# Fitting an antibody to ribosomal protein bL28

How do you grip a small greasy patch surrounded by charges of both signs? That is the problem at this site on large ribosomal subunit protein bL28, where a phenylalanine, a glycine and an alanine lie among lysines, aspartates and glutamates. A binder has to cover the nonpolar surface while accommodating its charged neighbours.

The target sequence: MSRVCEITGKSPMTGNNVSHSQRHTKRRFLPNLQEKSMFSETLNRMVSLRLSTNAMRTIDKFGGFDAFMLNVKNRNTETFSTAAKRLRKLVIKKSSEEN

The starting antibody Fv: VH: QVQLQQSGPRLVRPSQTLSLTCAISGDSVTSRFVFWSWIRQSPSRGLEWLGRTKVSGRRRDDYAVSVKSRITVNPDTSRNQFTLQLNSVTPEDTALYYCARSQVTIEMNPFVLEYWGQGTLVTVSS VL: QSALTQPASVSGSPGQSITISCTGTSSGGIRLDFLSWYQQHPDKAPKVLLYEVSKRPSGVSSRFSGSKSGNTASLTISGLQAEDQADYHCSSVDSDYLIVFGGGTKLTVL

Residues are numbered sequentially along each chain, not by an antibody convention. Every structure and effect here comes from a model that predicts the complex and rates its interface, so nothing is measured. Each mutant is built on the running best and compared with it, beginning with the starting design.

1. What does heavy-chain P110->V / light-chain E52->A do? P110, in CDR-H3, rests against target F62, and E52, in CDR-L2, forms a salt bridge with target K73. The mutant scores below the running best, and the model cannot place it reliably. Losing either the charge pair or proline's hold on the loop shape could be responsible.

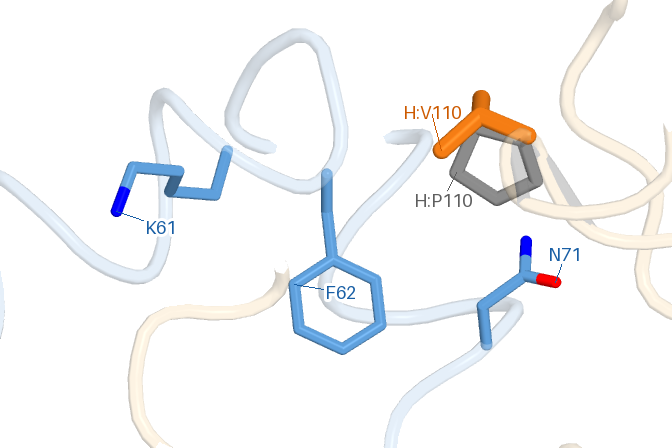
Heavy-chain P110->V is overlaid on the earlier pose near target K61, F62 and N71, with the old side chain gray, the new one orange and target residues blue. These views use one predicted model apiece and draw its polar contacts as dashes; the discussion ignores those that don't recur across predictions.

2. How does heavy-chain R32->P / light-chain Y97->F fare? R32, in CDR-H1, touches target E41, while Y97, in CDR-L3, lies across target T58, K61 and F62. Predicted binding is essentially unchanged, and the starting design stays. The antibody docks differently, however, with P32 making no lasting contact and F97 meeting target F39, so a similar result need not mean the old contacts were dispensable.

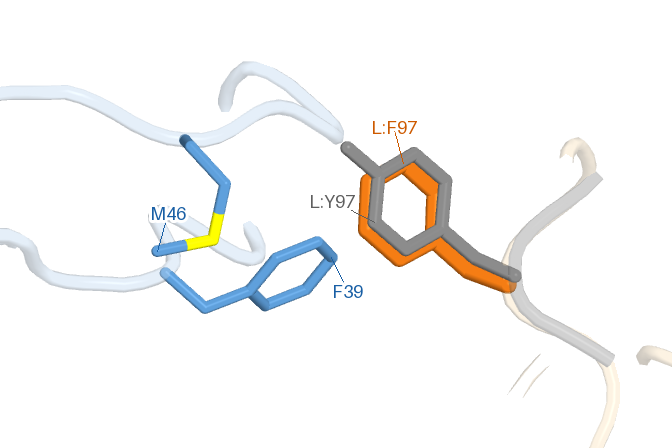
Light-chain Y97->F appears with target F39 and M46, the old binder overlaid on the new pose.

3. What about heavy-chain R60->M / N109->Y? R60, in CDR-H2, leans on target D60 and sits near the like charge of target K61. N109, in CDR-H3, touches target N71 and hydrogen-bonds to it through the backbone. The pair is predicted to be strongly deleterious. No dependable pose emerges; a bulky tyrosine may crowd target N71, but its effect cannot be separated from the methionine's.

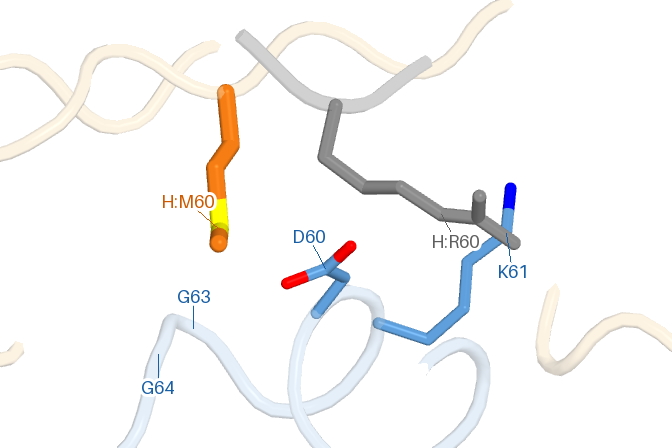
Heavy-chain R60->M is shown with target D60, K61, G63 and G64.

4. What happens with heavy-chain F35->H / R58->N? F35, in CDR-H1, covers target F62 and G63, and R58, in CDR-H2, pairs with target D60 while lying near positively charged target K36. The change is predicted to be neutral and is not kept. In a different pose, H35 hydrogen-bonds to target E41 and N58 touches target E98, so new polar contacts may offset those lost.

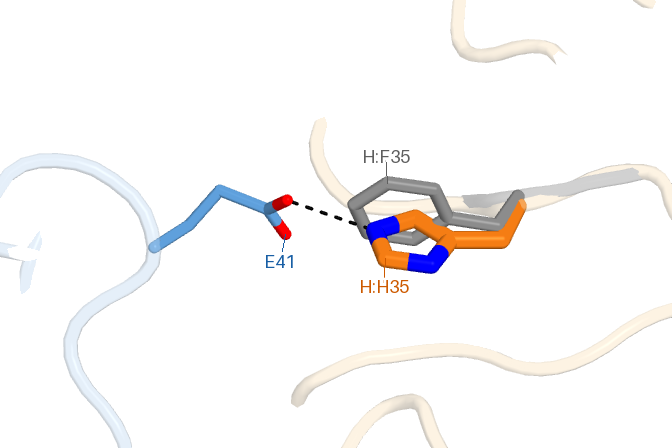
Heavy-chain F35->H appears with target E41, the old binder overlaid on the new pose.

5. Where does heavy-chain R32->Y / I106->N lead? R32 contacts target E41, and I106, in CDR-H3, lies against target S95 and S96. Predicted binding is sharply reduced, with no trustworthy placement of the antibody. Since R32 was replaced without a net penalty in the second mutant, suspicion falls on the added ring or the loss of nonpolar isoleucine, though neither is tested alone.

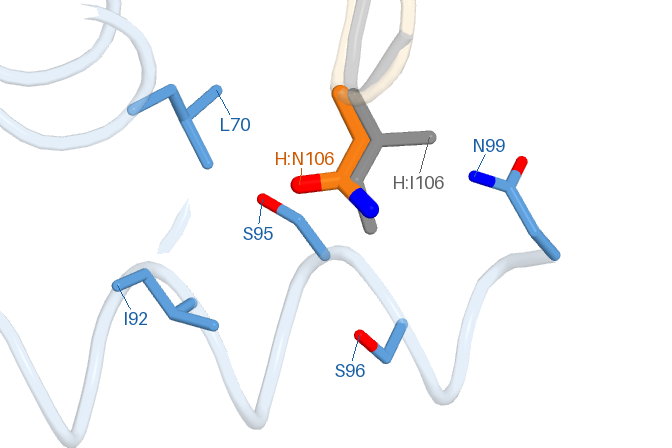
Heavy-chain I106->N is overlaid on the earlier pose near target L70, I92, S95, S96 and N99.

6. What comes of heavy-chain F35->V / light-chain Y97->W? Both original rings touch target F62, with F35 also reaching target G63 and Y97 reaching target T58 and K61. These substitutions are expected to hurt. The pose is uncertain, but shrinking one side chain and enlarging the other plausibly spoils the fit around the target's phenylalanine.

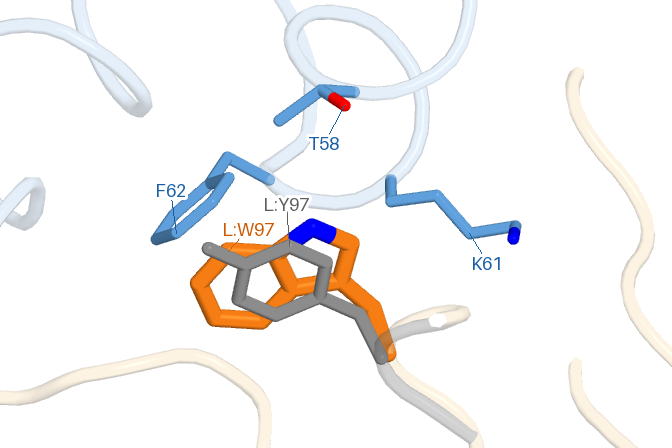
Light-chain Y97->W is overlaid on the earlier pose near target T58, K61 and F62.

7. How does the site respond to heavy-chain M108->Y / F111->D? Within CDR-H3, M108 only grazes target N71, whereas F111 presses against target F62. This mutant scores far below the running best and has no convincing pose. Aspartate is the likelier culprit, because burying a carboxylate against a nonpolar ring strips away its water and offers little in return.

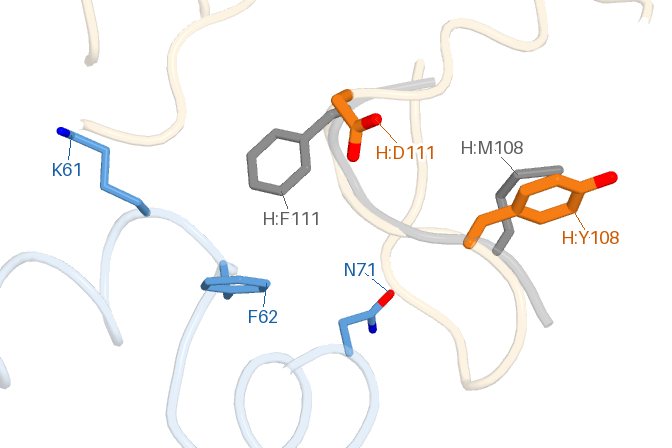
Heavy-chain M108->Y / F111->D is overlaid on the earlier pose near target K61, F62 and N71.

8. What does heavy-chain F33->Y / F35->L bring? In CDR-H1, F33 rests on target D66 and F35 on target F62 and G63. The combination is predicted to be harmful. The antibody shifts so that Y33 touches target E41, G63 and A67 and hydrogen-bonds to the backbone of that alanine, while L35 finds no steady partner. The new bond may not make up for losing a flat ring at position 35.

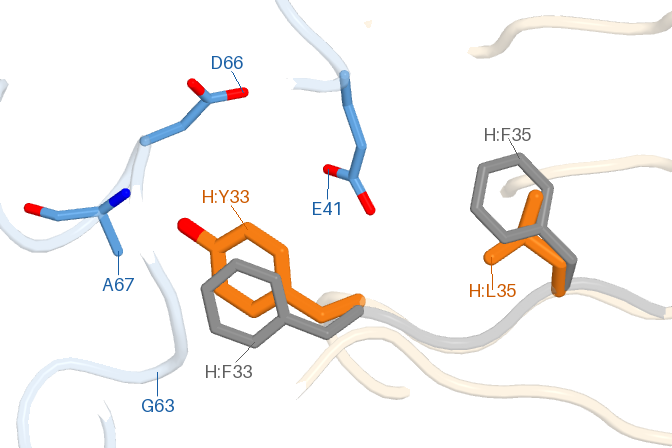
Heavy-chain F33->Y / F35->L appears with target E41, G63, D66 and A67, the old binder overlaid on the new pose.

9. What about heavy-chain M108->E / light-chain E52->R? M108 brushes target N71, and E52 holds the salt bridge to target K73. The pair is expected to hurt badly. The model settles on no clear complex, but reversing the charge at light-chain 52 would probably turn attraction to that lysine into repulsion.

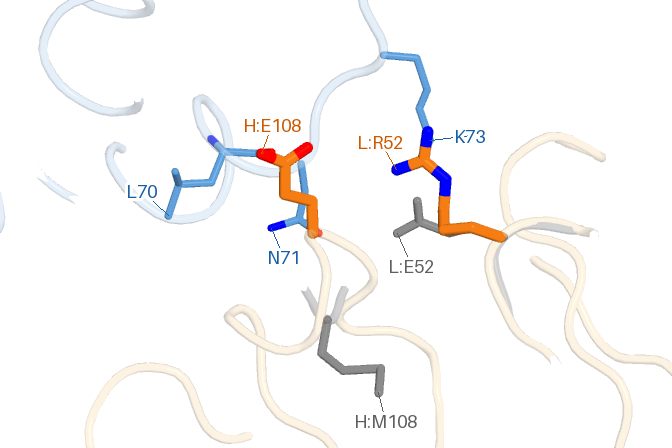
Heavy-chain M108->E / light-chain E52->R is overlaid on the earlier pose near target L70, N71 and K73.

10. How does heavy-chain R60->L / V104->A fare? R60 touches target D60 with its charge close to target K61, and V104, in CDR-H3, sits on target A67. Predicted binding is greatly improved, and this mutant becomes the running best. L60 still touches target D60, and A104 still meets target A67. Elsewhere in the heavy chain, framework D62 gains a salt bridge with target K61, T105 a backbone hydrogen bond to target N71, and I106 a contact with target L70. Removing the arginine may free the target's lysine to pair with heavy-chain D62, although neither substitution is isolated. Methionine also removed that charge in the third mutant, where N109->Y may have masked any benefit.

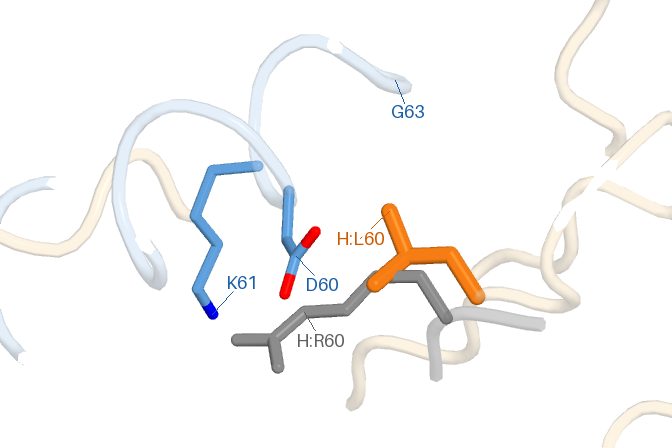
Heavy-chain R60->L is shown with target D60, K61 and G63.

11. What happens with heavy-chain F33->S / A104->L? In the new running best, F33 covers target D66 and A67, and A104 touches the same alanine. The result is predicted to be very harmful, and the docking becomes unreliable. Serine may leave that stretch of helix uncovered, leucine may be too long to fit beside it, or both.

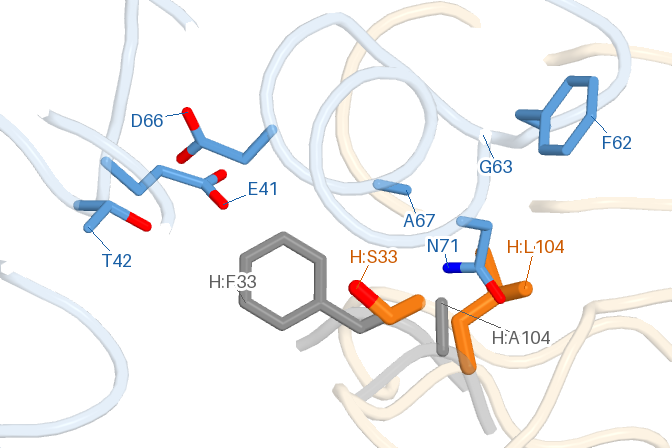
Heavy-chain F33->S / A104->L is shown with target E41, T42, F62, G63, D66, A67 and N71.

12. What follows from heavy-chain T105->N / light-chain D33->K? T105 bonds to target N71 through its backbone, while D33, in CDR-L1, touches target K73 and forms a salt bridge with target R75. Predicted binding is greatly reduced. N105 keeps the backbone bond, but K33 merely skims target N76. Heavy-chain L60 gains target G63, yet heavy-chain N109 loses its packing against target N71, and light-chain F34 and E52 lose theirs against target K73. The pattern suggests that the new lysine is repelled by the target's basic edge.

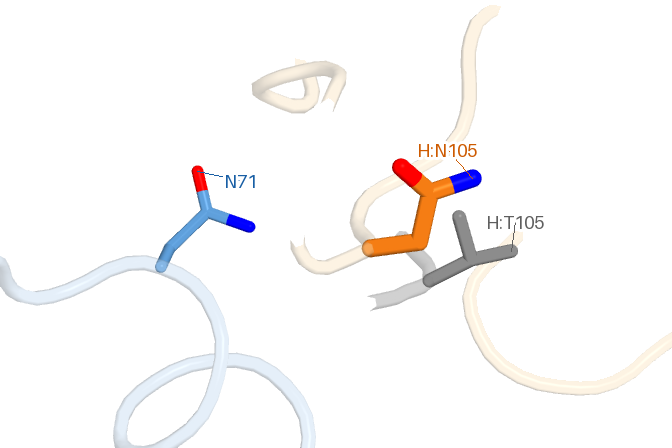
Heavy-chain T105->N is shown with target N71.

13. What does heavy-chain R52->M / I106->R do? R52, in CDR-H2, hydrogen-bonds to the backbone of target K61, and I106 rests on target L70. The mutant scores below the running best. M52 makes no lasting contact, while R106 forms a salt bridge with target E98. Heavy-chain F35 and L60 pick up target K61, and heavy-chain D61 makes a backbone bond to target R57, but heavy-chain R32, F33 and F35 let go of target E41, D66 and F62, respectively. The gains seem not to repay the lost hydrogen bond and ring packing.

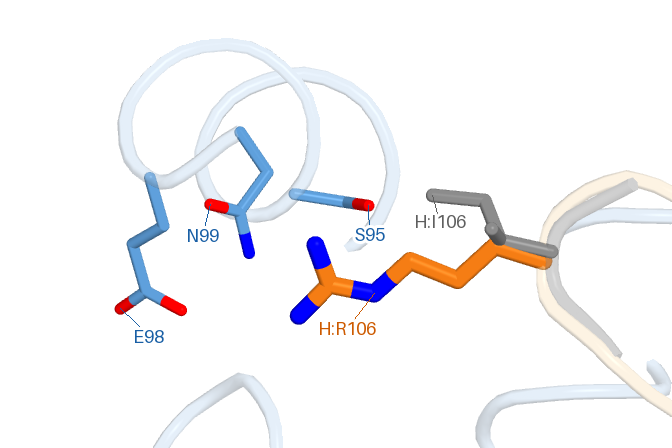
Heavy-chain I106->R appears with target S95, E98 and N99, the old binder overlaid on the new pose.

14. Where does heavy-chain F35->S / F111->M lead? Both phenylalanines lie against target F62, and F35 also covers target G63. Replacing them is predicted to be highly deleterious. There is no reliable pose to inspect, but a small polar serine and a flexible methionine probably cannot supply the broad surface of two rings.

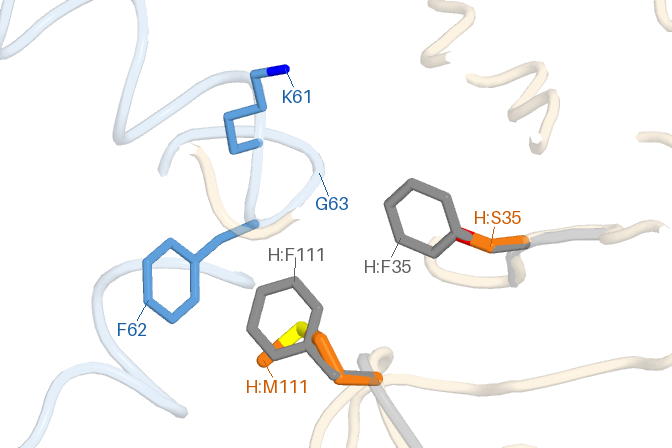
Heavy-chain F35->S / F111->M is overlaid on the earlier pose near target K61, F62 and G63.

15. What comes of heavy-chain F33->D / F111->Q? F33 contacts target D66 and A67, and F111 contacts target F62. This pair scores far below the running best, leaving the model unsure where the antibody sits. Both substitutions give up aromatic surface, and the new aspartate may also be repelled by target D66.

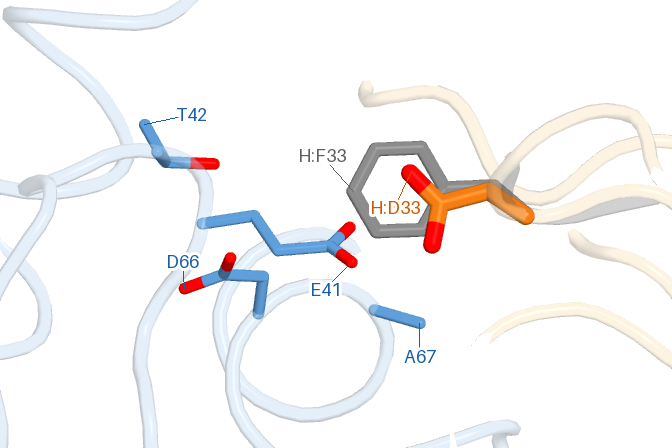
Heavy-chain F33->D is overlaid on the earlier pose near target E41, T42, D66 and A67.

16. How does the site respond to heavy-chain V29->I / A104->V? V29, in CDR-H1, has no regular contact with the target, and A104 touches target A67. The pair is predicted to be strongly beneficial and becomes the running best. I29 also stays off the target, while the restored V104 reaches target A67 and N71. Heavy-chain R32 gains a hydrogen bond to target T42 and a salt bridge with target E98, and heavy-chain F33 reaches target L70. Some packing is lost: heavy-chain R32 against target E41, heavy-chain N109 against target N71, and light-chain D33 against target K73. Isoleucine may adjust CDR-H1 from within, and valine may fill its space better, but the credit cannot be divided.

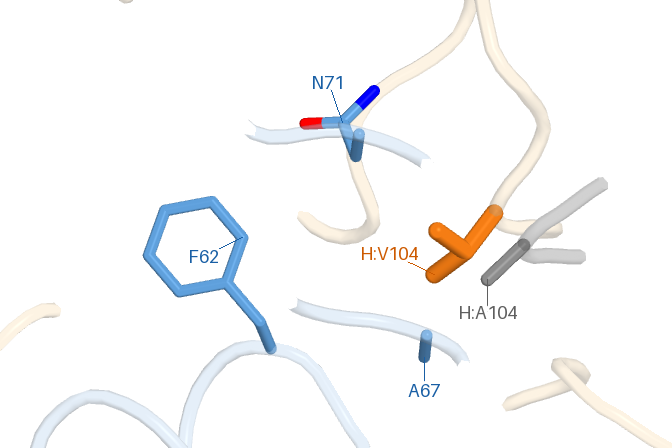
Heavy-chain A104->V is shown with target F62, A67 and N71.

That mutant is the best overall, scoring far above the start with a confidently modelled interface. Because position 104 is back to valine, its only net substitutions are heavy-chain V29->I / R60->L.

The final design: VH: QVQLQQSGPRLVRPSQTLSLTCAISGDSITSRFVFWSWIRQSPSRGLEWLGRTKVSGRRLDDYAVSVKSRITVNPDTSRNQFTLQLNSVTPEDTALYYCARSQVTIEMNPFVLEYWGQGTLVTVSS VL: QSALTQPASVSGSPGQSITISCTGTSSGGIRLDFLSWYQQHPDKAPKVLLYEVSKRPSGVSSRFSGSKSGNTASLTISGLQAEDQADYHCSSVDSDYLIVFGGGTKLTVL

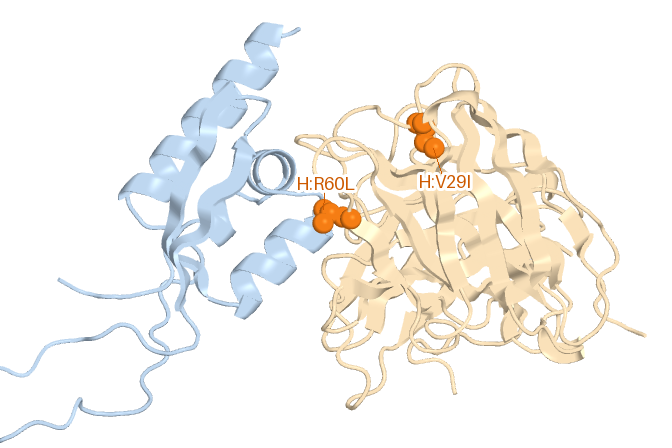
The whole final complex shows the target in pale blue and the binder in pale orange, with side chains that differ from the start as orange spheres.

So what does bL28 want from a binder? With the caution that every substitution came paired with another, the predictions favor a largely aromatic cradle for target F62, built from heavy-chain F35, P110 and F111 and light-chain F34 and Y97. Beside it, they favor nonpolar cover for target A67 and L70: a ring at heavy-chain 33, a compact side chain such as valine at 104, and isoleucine at 106. The CDR-H3 backbone supplies hydrogen bonds to target N71, and isoleucine at heavy-chain 29 may help indirectly.

Around the rim, the predictions favor complementary charges. Heavy-chain R32 faces target E41, D66 and E98, heavy-chain R58 pairs with target D60, and light-chain acids at 33 and 52 suit the basic edge at target K73 and R75. Target K61 is best served by heavy-chain D62 at its charge, heavy-chain R52 at its backbone and an uncharged leucine nearby at heavy-chain 60. They disfavor trading the central rings for small or acidic side chains, adding bulk at heavy-chain 104 or 109, and placing positive charge next to the target's lysines.